A helical minibinder for the sulfur carrier subunit of molybdopterin synthase

The target was the molybdopterin synthase sulfur carrier subunit of Brockia lithotrophica, a small protein of the family that supplies sulfur for molybdenum cofactor synthesis.

Target sequence: MSASSVRVRLFSAVAERVGAREVEVPYREGITVGEIRSALAERYPEARDLWEVSAFAVDEAYASDEDPVSPGSLVAVIPPVSGG

Starting binder, 83 residues: SEEEYLRLKAKADKAAAKIDNGEEVTESEIGIMVPYVIYNVVLNPESPLRKNPNLSPEQRAEKDRLKRLVRLVYRELEKKDEQ

In silico complex, binder last:
């Protein structure tokens, strides 16, 4: 398995709730943004009110839940709050 | 409220225009852009980014505009974190 995880960059309130600016989600061939969103919600319940209302980006570009994610890509989570 | 939404939209559009012209935007301007972008991208069920019918040219242009706004917000948030 040449790439075992997807890097996920966290911003603002999501980063604060999780306590990290970057986390990893296990990769599998064909993984989608929606599956990454679900995995994050399951693993980090401390931000459960934010995962479903955050925009996800892949390599700086907006991505919808059905979009696939490549092993070398950076996923970013942008929550609805500006951070203050 | 719809009145507050329209004020946020106007401010977000102005901030995006500043970026288009190569101007720097303030942290306050980013703070306005984020909630506007998130509503239109994630929360609005009528957003062209959430629907996939045969889009009109105008709807496709709006979809492209919203995608660009997400990229601008992302890049400004990265700059903020580098502090």

The site comprised a largely nonpolar strand surface (target F11, A55, A76 and I78) and the surrounding loops, which carried V53, E60, Y62 and the tail segment P79 to V81. The binder faced it with helix 2, helix 3 and the loop between them. All structures and effects on binding were computed, not measured. Each mutant was made from and compared with the reference, the best design up to that point. Substitutions always refer to the binder, and target residues are identified as such.

1. The substitutions V34P, R75K, L77N and D81A greatly reduced predicted binding, and no reliable complex emerged. In the reference, L77 had lain against target F11 and I78, while R75 and D81 had formed salt bridges with target E60 and R9, respectively. Lost nonpolar surface, a lost charge or proline within helix 2 could each have contributed.

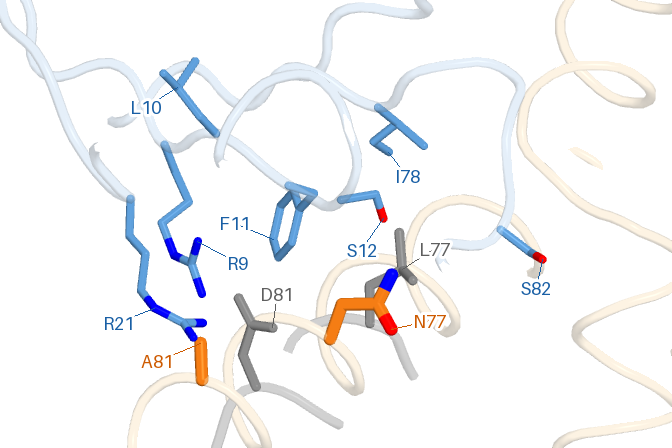
L77N and D81A overlaid on the reference pose near target R9, F11 and I78, with old side chains gray, new ones orange and target residues blue. These views use one predicted model apiece and draw its polar contacts as dashes; some don't hold up in repeat predictions, and the text doesn't count them.

2. V42F, L49F, V73I and Y74H together were predicted to impair binding severely, leaving the binder's placement uncertain. V42 had rested on target V53 and A55, L49 on target Y62, and Y74 across target F11, E60, A76 and I78. The phenylalanines may have been too bulky, or histidine too polar for that surface.

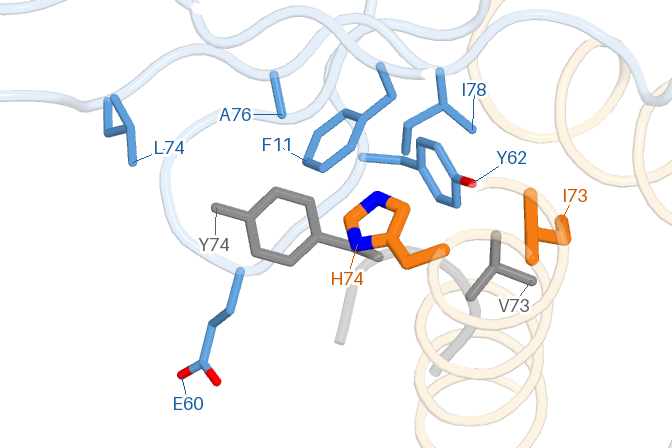
Y74H and V73I near target F11, E60, A76 and I78.

3. With V42S, L77W and K80S, predicted binding fell steeply, again without a credible complex. Serine offered little to replace the nonpolar contact of V42 and was much shorter than K80, which had hydrogen-bonded to the backbone of target S82. Tryptophan may have crowded target F11 and I78.

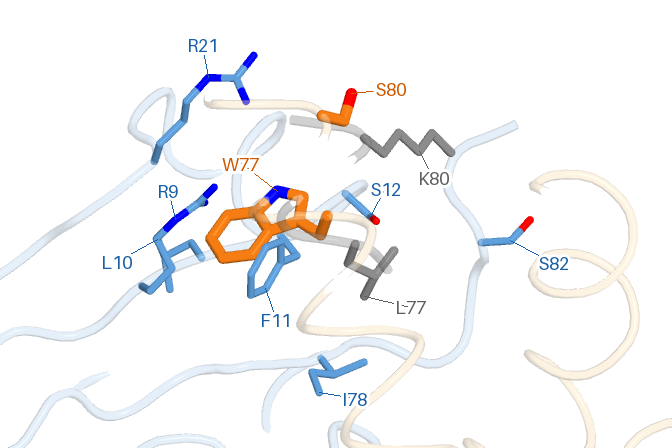
L77W and K80S overlaid on the reference pose near target F11, I78 and S82.

4. V41A, L43S and V73A left predicted binding essentially unchanged. A41 still met target Y62 and added a hydrogen bond through its own backbone. S43 gave up the contact with target V53, and A73 a marginal one with target I78. These larger side chains appeared dispensable, but the reference was retained.

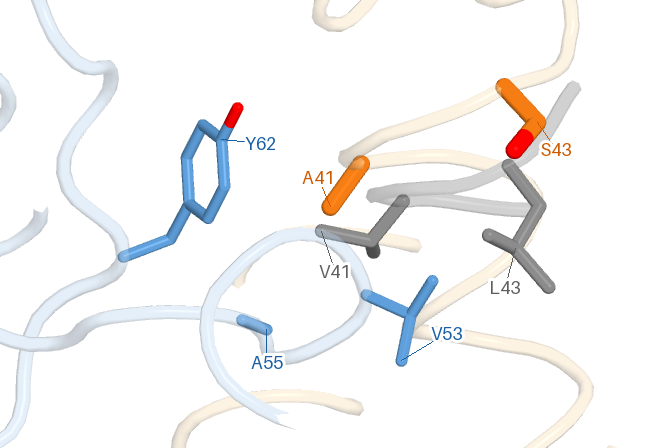
V41A and L43S near target V53, A55 and Y62.

5. The single substitution P35N greatly improved predicted binding. Proline in helix 2 had only grazed target P80, whereas asparagine lay against target V81 and hydrogen-bonded to its backbone. Binder V34 also gained contact with target I78 and V81, although I38 left target A55. The amide probably suited the exposed peptide groups of the tail, and removing proline may have relaxed the helix. This mutant became the reference.

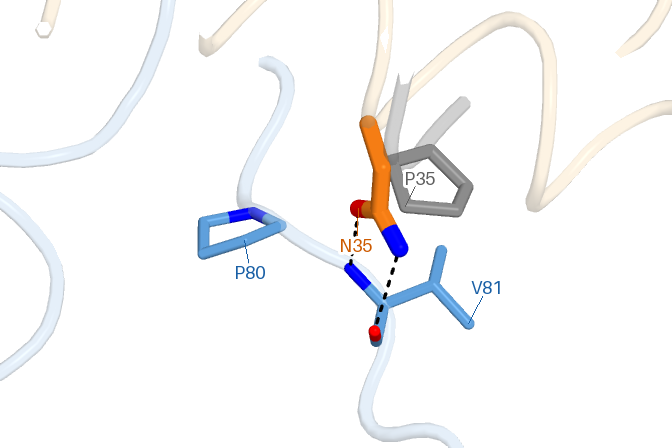
P35N beside target P80 and V81.

6. Predicted binding was improved further by V34Q, I38V and E78A, which were all carried forward. Glutamine kept valine's contact with target I78 and added hydrogen bonds to target S12 and the backbone of target P79. V38 touched target I78 as well as P79 and P80. A78 surrendered a salt bridge with target R9 and most of its contact with target F11. The new hydrogen bonds plausibly outweighed that loss, though no substitution was isolated.

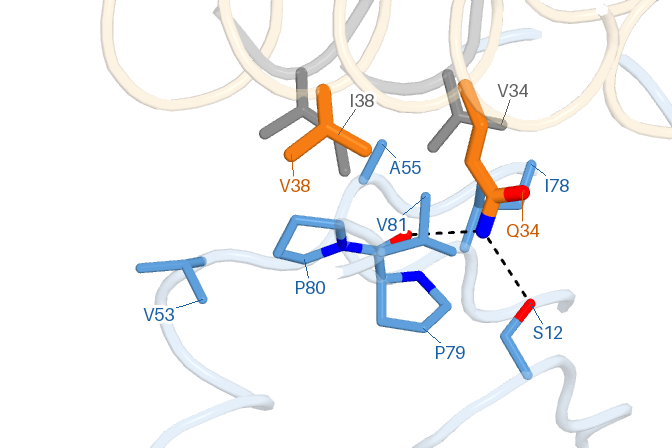
I38V and V34Q near target S12, I78, P79 and P80.

7. G31T, K67I and V70I made no appreciable difference to predicted binding. T31 made fuller contact with target V81 than glycine had, I67 remained at the fringe of target Y62, and I70 met that ring as valine had. The added nonpolar surface brought no evident benefit and was not kept.

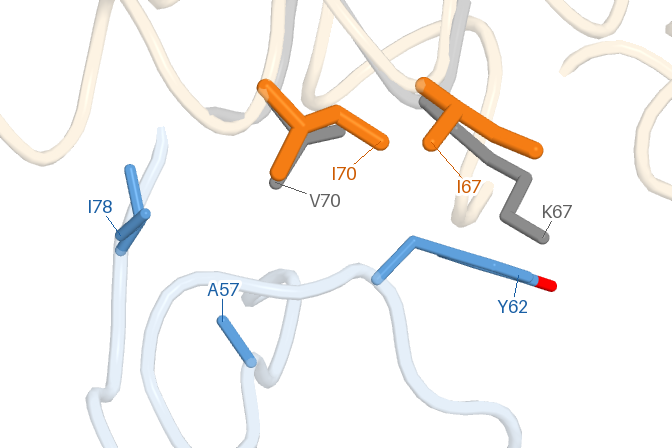
V70I and K67I near target A57, Y62 and I78.

8. The mutant carrying Q34V, N35L, V38I and V42F had reduced predicted binding. V34 retained contact with target I78 but lost the hydrogen bonds to target S12 and P79, and L35 disengaged from target V81. The larger I38 and F42 shifted toward target S54 and E52, respectively. Loss of the amides was a likely cause, although the added bulk may have shared in it.

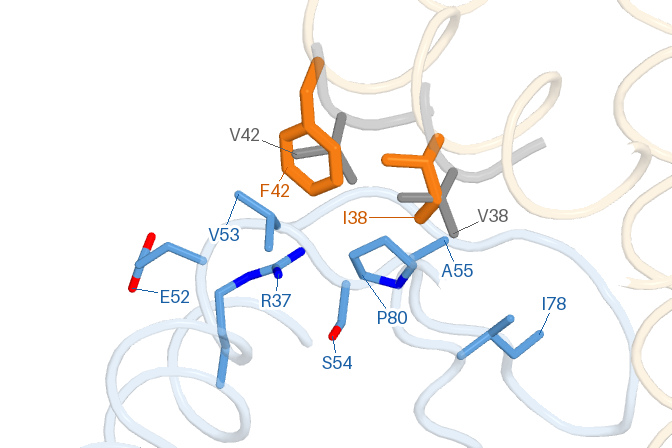
V38I and V42F near target E52, V53, S54, A55 and P80.

9. Q34I, V38A, L49F and L77I sharply reduced predicted binding, and the complex could not be modelled with confidence. Isoleucine could not reproduce the side-chain hydrogen bonds of Q34, and alanine offered less surface to target I78, P79 and P80. The other substitutions reshaped side chains that had met target Y62 and F11.

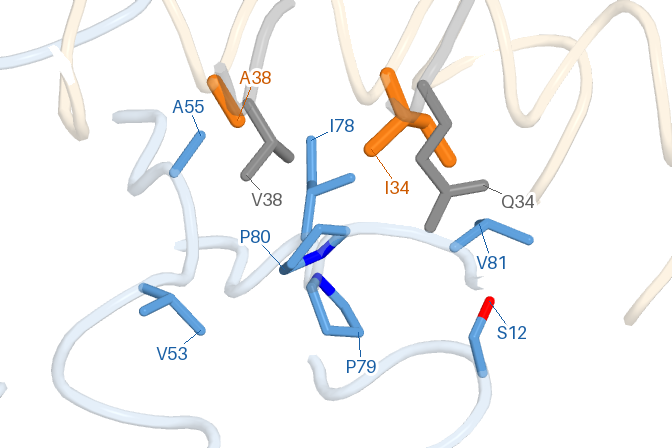
Q34I and V38A near target S12, I78, P79 and P80.

10. G31S with Q34E was predicted to impair binding greatly. S31 touched target V81, much as threonine had in mutant 7. E34 still hydrogen-bonded to target S12 and lay against target I78, but the bond to the target P79 backbone disappeared. Glutamate has nearly the shape of glutamine yet lacks its NH2 donor, which probably explained the loss.

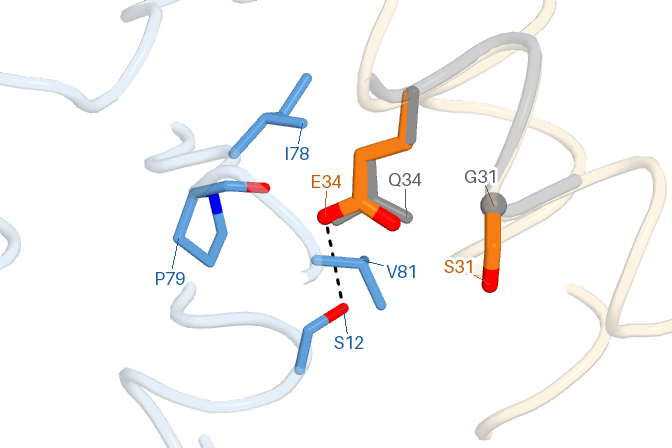
Q34E and G31S near target S12, I78, P79 and V81.

11. After Y74I and D81N, predicted binding was about the same. I74 left target F11 and A76 for target I78 while still touching target E60. N81 lost the salt bridge with target R9 but stayed against target F11 and kept its backbone hydrogen bond to target R21. Binder K51 gained a salt bridge with target D67, which may have compensated. The reference stood.

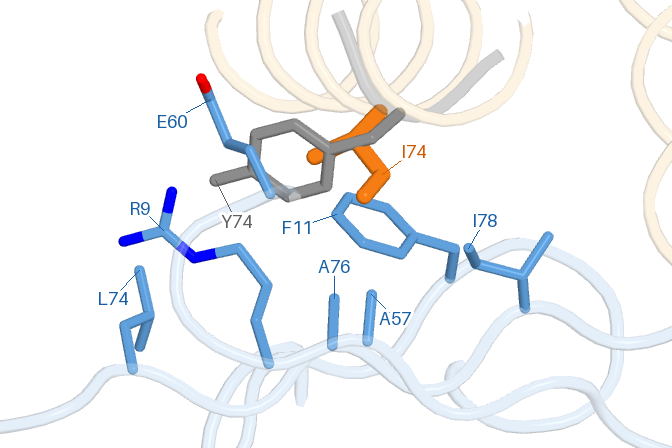
Y74I near target F11, E60, A76 and I78.

12. A large reduction in predicted binding followed Q34K, L49I and R71Q. I49 and Q71 preserved the contacts with target Y62 and E60, respectively. K34 reached target S12 but, despite being a donor, did not bond to the target P79 backbone, and binder V38 lost target I78 and P79. This suggested that length and geometry mattered at position 34 as well.

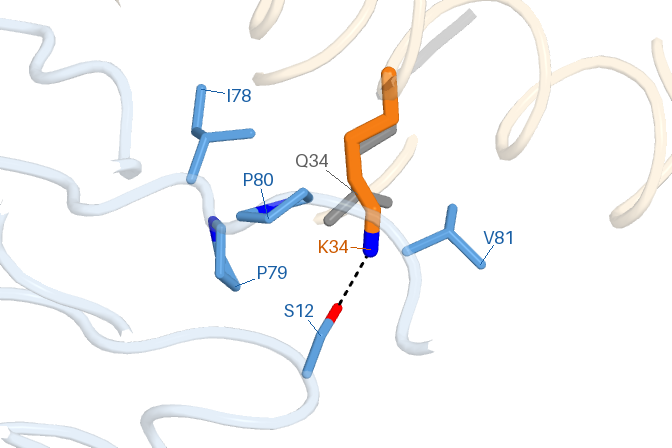
Q34K near target S12, I78, P79 and V81.

13. Q34E combined with V38T also lowered predicted binding greatly. E34 again kept the hydrogen bond to target S12 and lacked the one to target P79. T38, with a hydroxyl in place of a methyl group, exchanged target I78 for S54. Because mutant 10 shared Q34E and fared similarly, glutamate was the likelier cause.

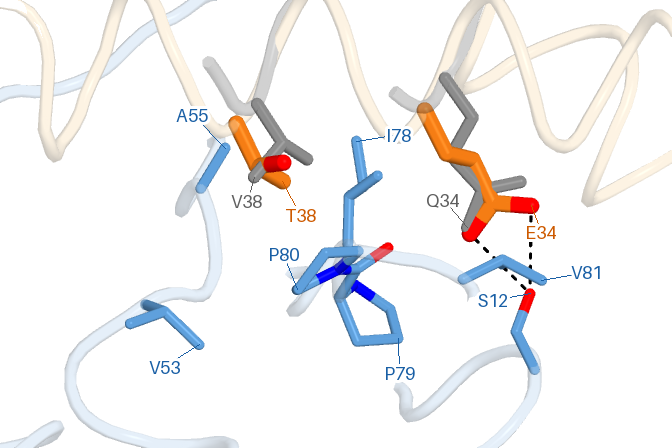
V38T and Q34E near target S12, I78, P79 and P80.

14. Q34L alone greatly reduced predicted binding. Leucine lay against target I78, P79 and P80 but could not hydrogen-bond through its side chain, and binder V38 lost its contacts with those same residues. This isolated the importance of glutamine, which apparently engaged the polar groups while leaving room for valine one turn along the helix.

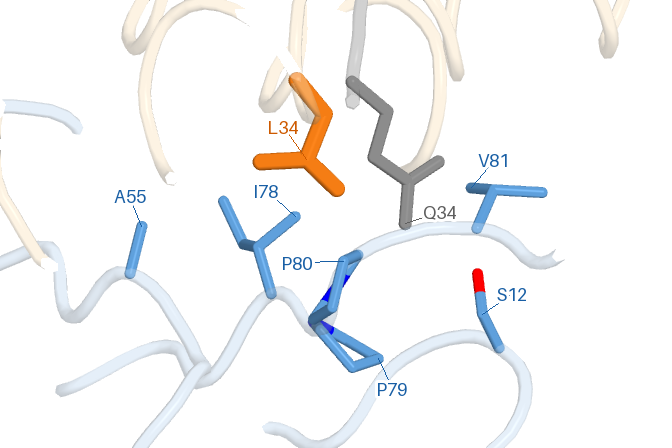
Q34L near target S12, I78, P79 and P80.

15. L49V and R71M were predicted to improve binding, and this mutant became the reference. Loop residue V49 still touched target Y62, while M71 largely withdrew from target E60, which binder R75 now contacted. Binder V41 regained a backbone hydrogen bond to target Y62 and L43 returned to target V53, but other helix 2 contacts were lost. These exchanges did not clearly explain the gain.

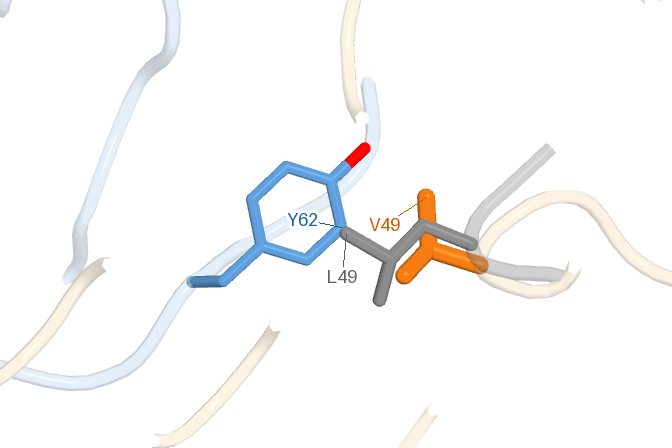
L49V beside target Y62.

16. With V49K, K67A, M71R and Y74F, predicted binding was improved. K49 left target Y62 to form a salt bridge with target E66, and binder P48 gained a backbone hydrogen bond to target Y62. A67 still touched that tyrosine, and the restored R71 lay against target E60. F74 kept the contacts with target F11, E60 and A76 and added target L74, so the hydroxyl seemed unnecessary. Charge pairing and nonpolar fit may both have helped, and the whole set was adopted.

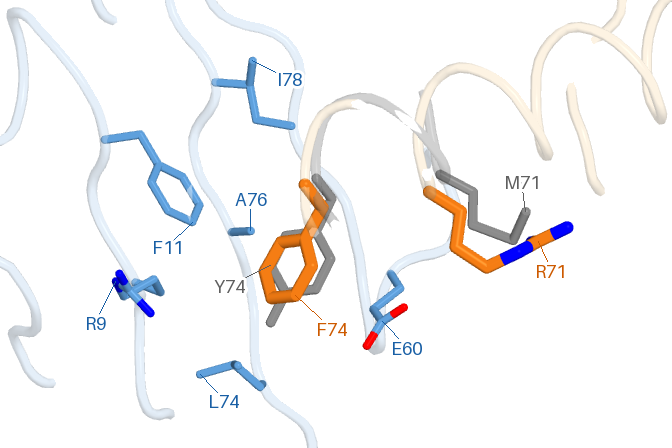
Y74F and M71R near target F11, E60, L74 and A76.

17. V38I, P48V, R50K and F74V caused a steep drop in predicted binding. V48 and K50 lost the hydrogen bonds their predecessors had made with target Y62, and binder K49 parted from target E66. I38 moved off target I78, and V74 no longer reached target F11 or L74. Since isoleucine had been tolerated at position 74 in mutant 11, the loop's release seemed the stronger explanation.

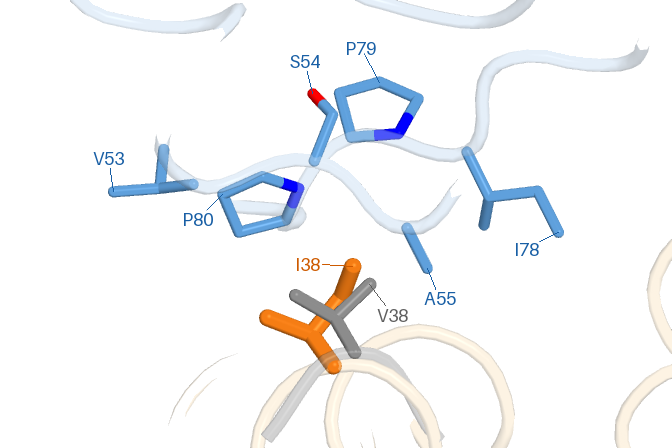
V38I near target S54, A55, I78, P79 and P80.

18. Predicted binding was greatly reduced by V73M and L77P, with no dependable bound arrangement. V73 had contacted target I78, and L77 target F11. Proline lacks a backbone NH and probably distorted helix 3, although the longer methionine could not be excluded as a cause.

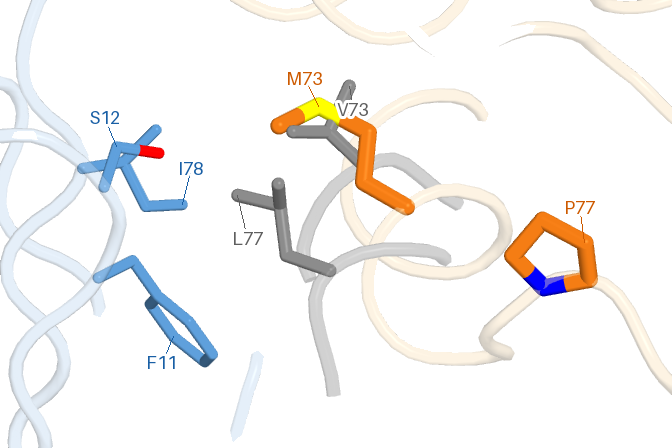
V73M and L77P overlaid on the reference pose near target F11 and I78.

19. P48E on its own was predicted to impair binding greatly. The backbone hydrogen bond to target Y62 vanished, and glutamate found no lasting partner. Binder R50 lost target A61 and V38 lost target I78, despite a new salt bridge between binder K51 and target D67. Valine had also disengaged here in mutant 17, suggesting that proline's rigidity held the loop in position.

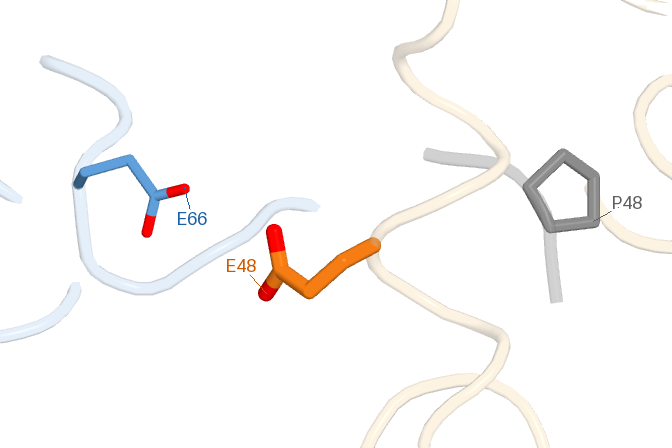
P48E near target E66, with the reference binder overlaid on the new pose.

Mutant 16 was the best design overall. It differed from the start by V34Q, P35N, I38V, L49K, K67A, Y74F and E78A, and had a confidently modelled interface and greatly improved predicted binding.

Final binder: SEEEYLRLKAKADKAAAKIDNGEEVTESEIGIMQNYVVYNVVLNPESPKRKNPNLSPEQRAEKDRLARLVRLVFRELAKKDEQ

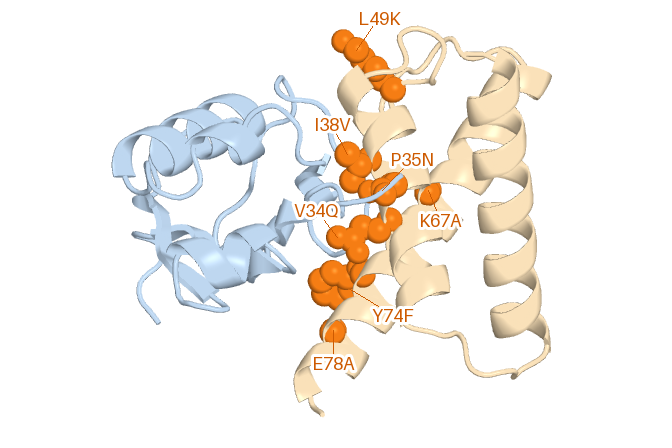
The final complex, with the target pale blue, the binder pale orange and side chains differing from the start as orange spheres.

The predictions most clearly favored neutral amides on helix 2: Q34 to hydrogen-bond with target S12 and the P79 backbone, and N35 for the backbone of target V81. They also favored P48, whose backbone engaged target Y62. With less certainty, because these positions changed only alongside others, they favored compact valines at 38 and 42 against target I78, P80, V53 and A55, R50 beside target Y62, and K49 opposite target E66. On helix 3, the preference was for a sizeable hydrophobic residue at 74 and leucine at 77, both facing target F11. Salt bridges from positions 78 and 81 to target R9 appeared expendable. The predictions argued against charged or purely nonpolar residues at 34, replacement of P48 and, more tentatively, extra bulk at 38 and 42 or proline within the contacting helices.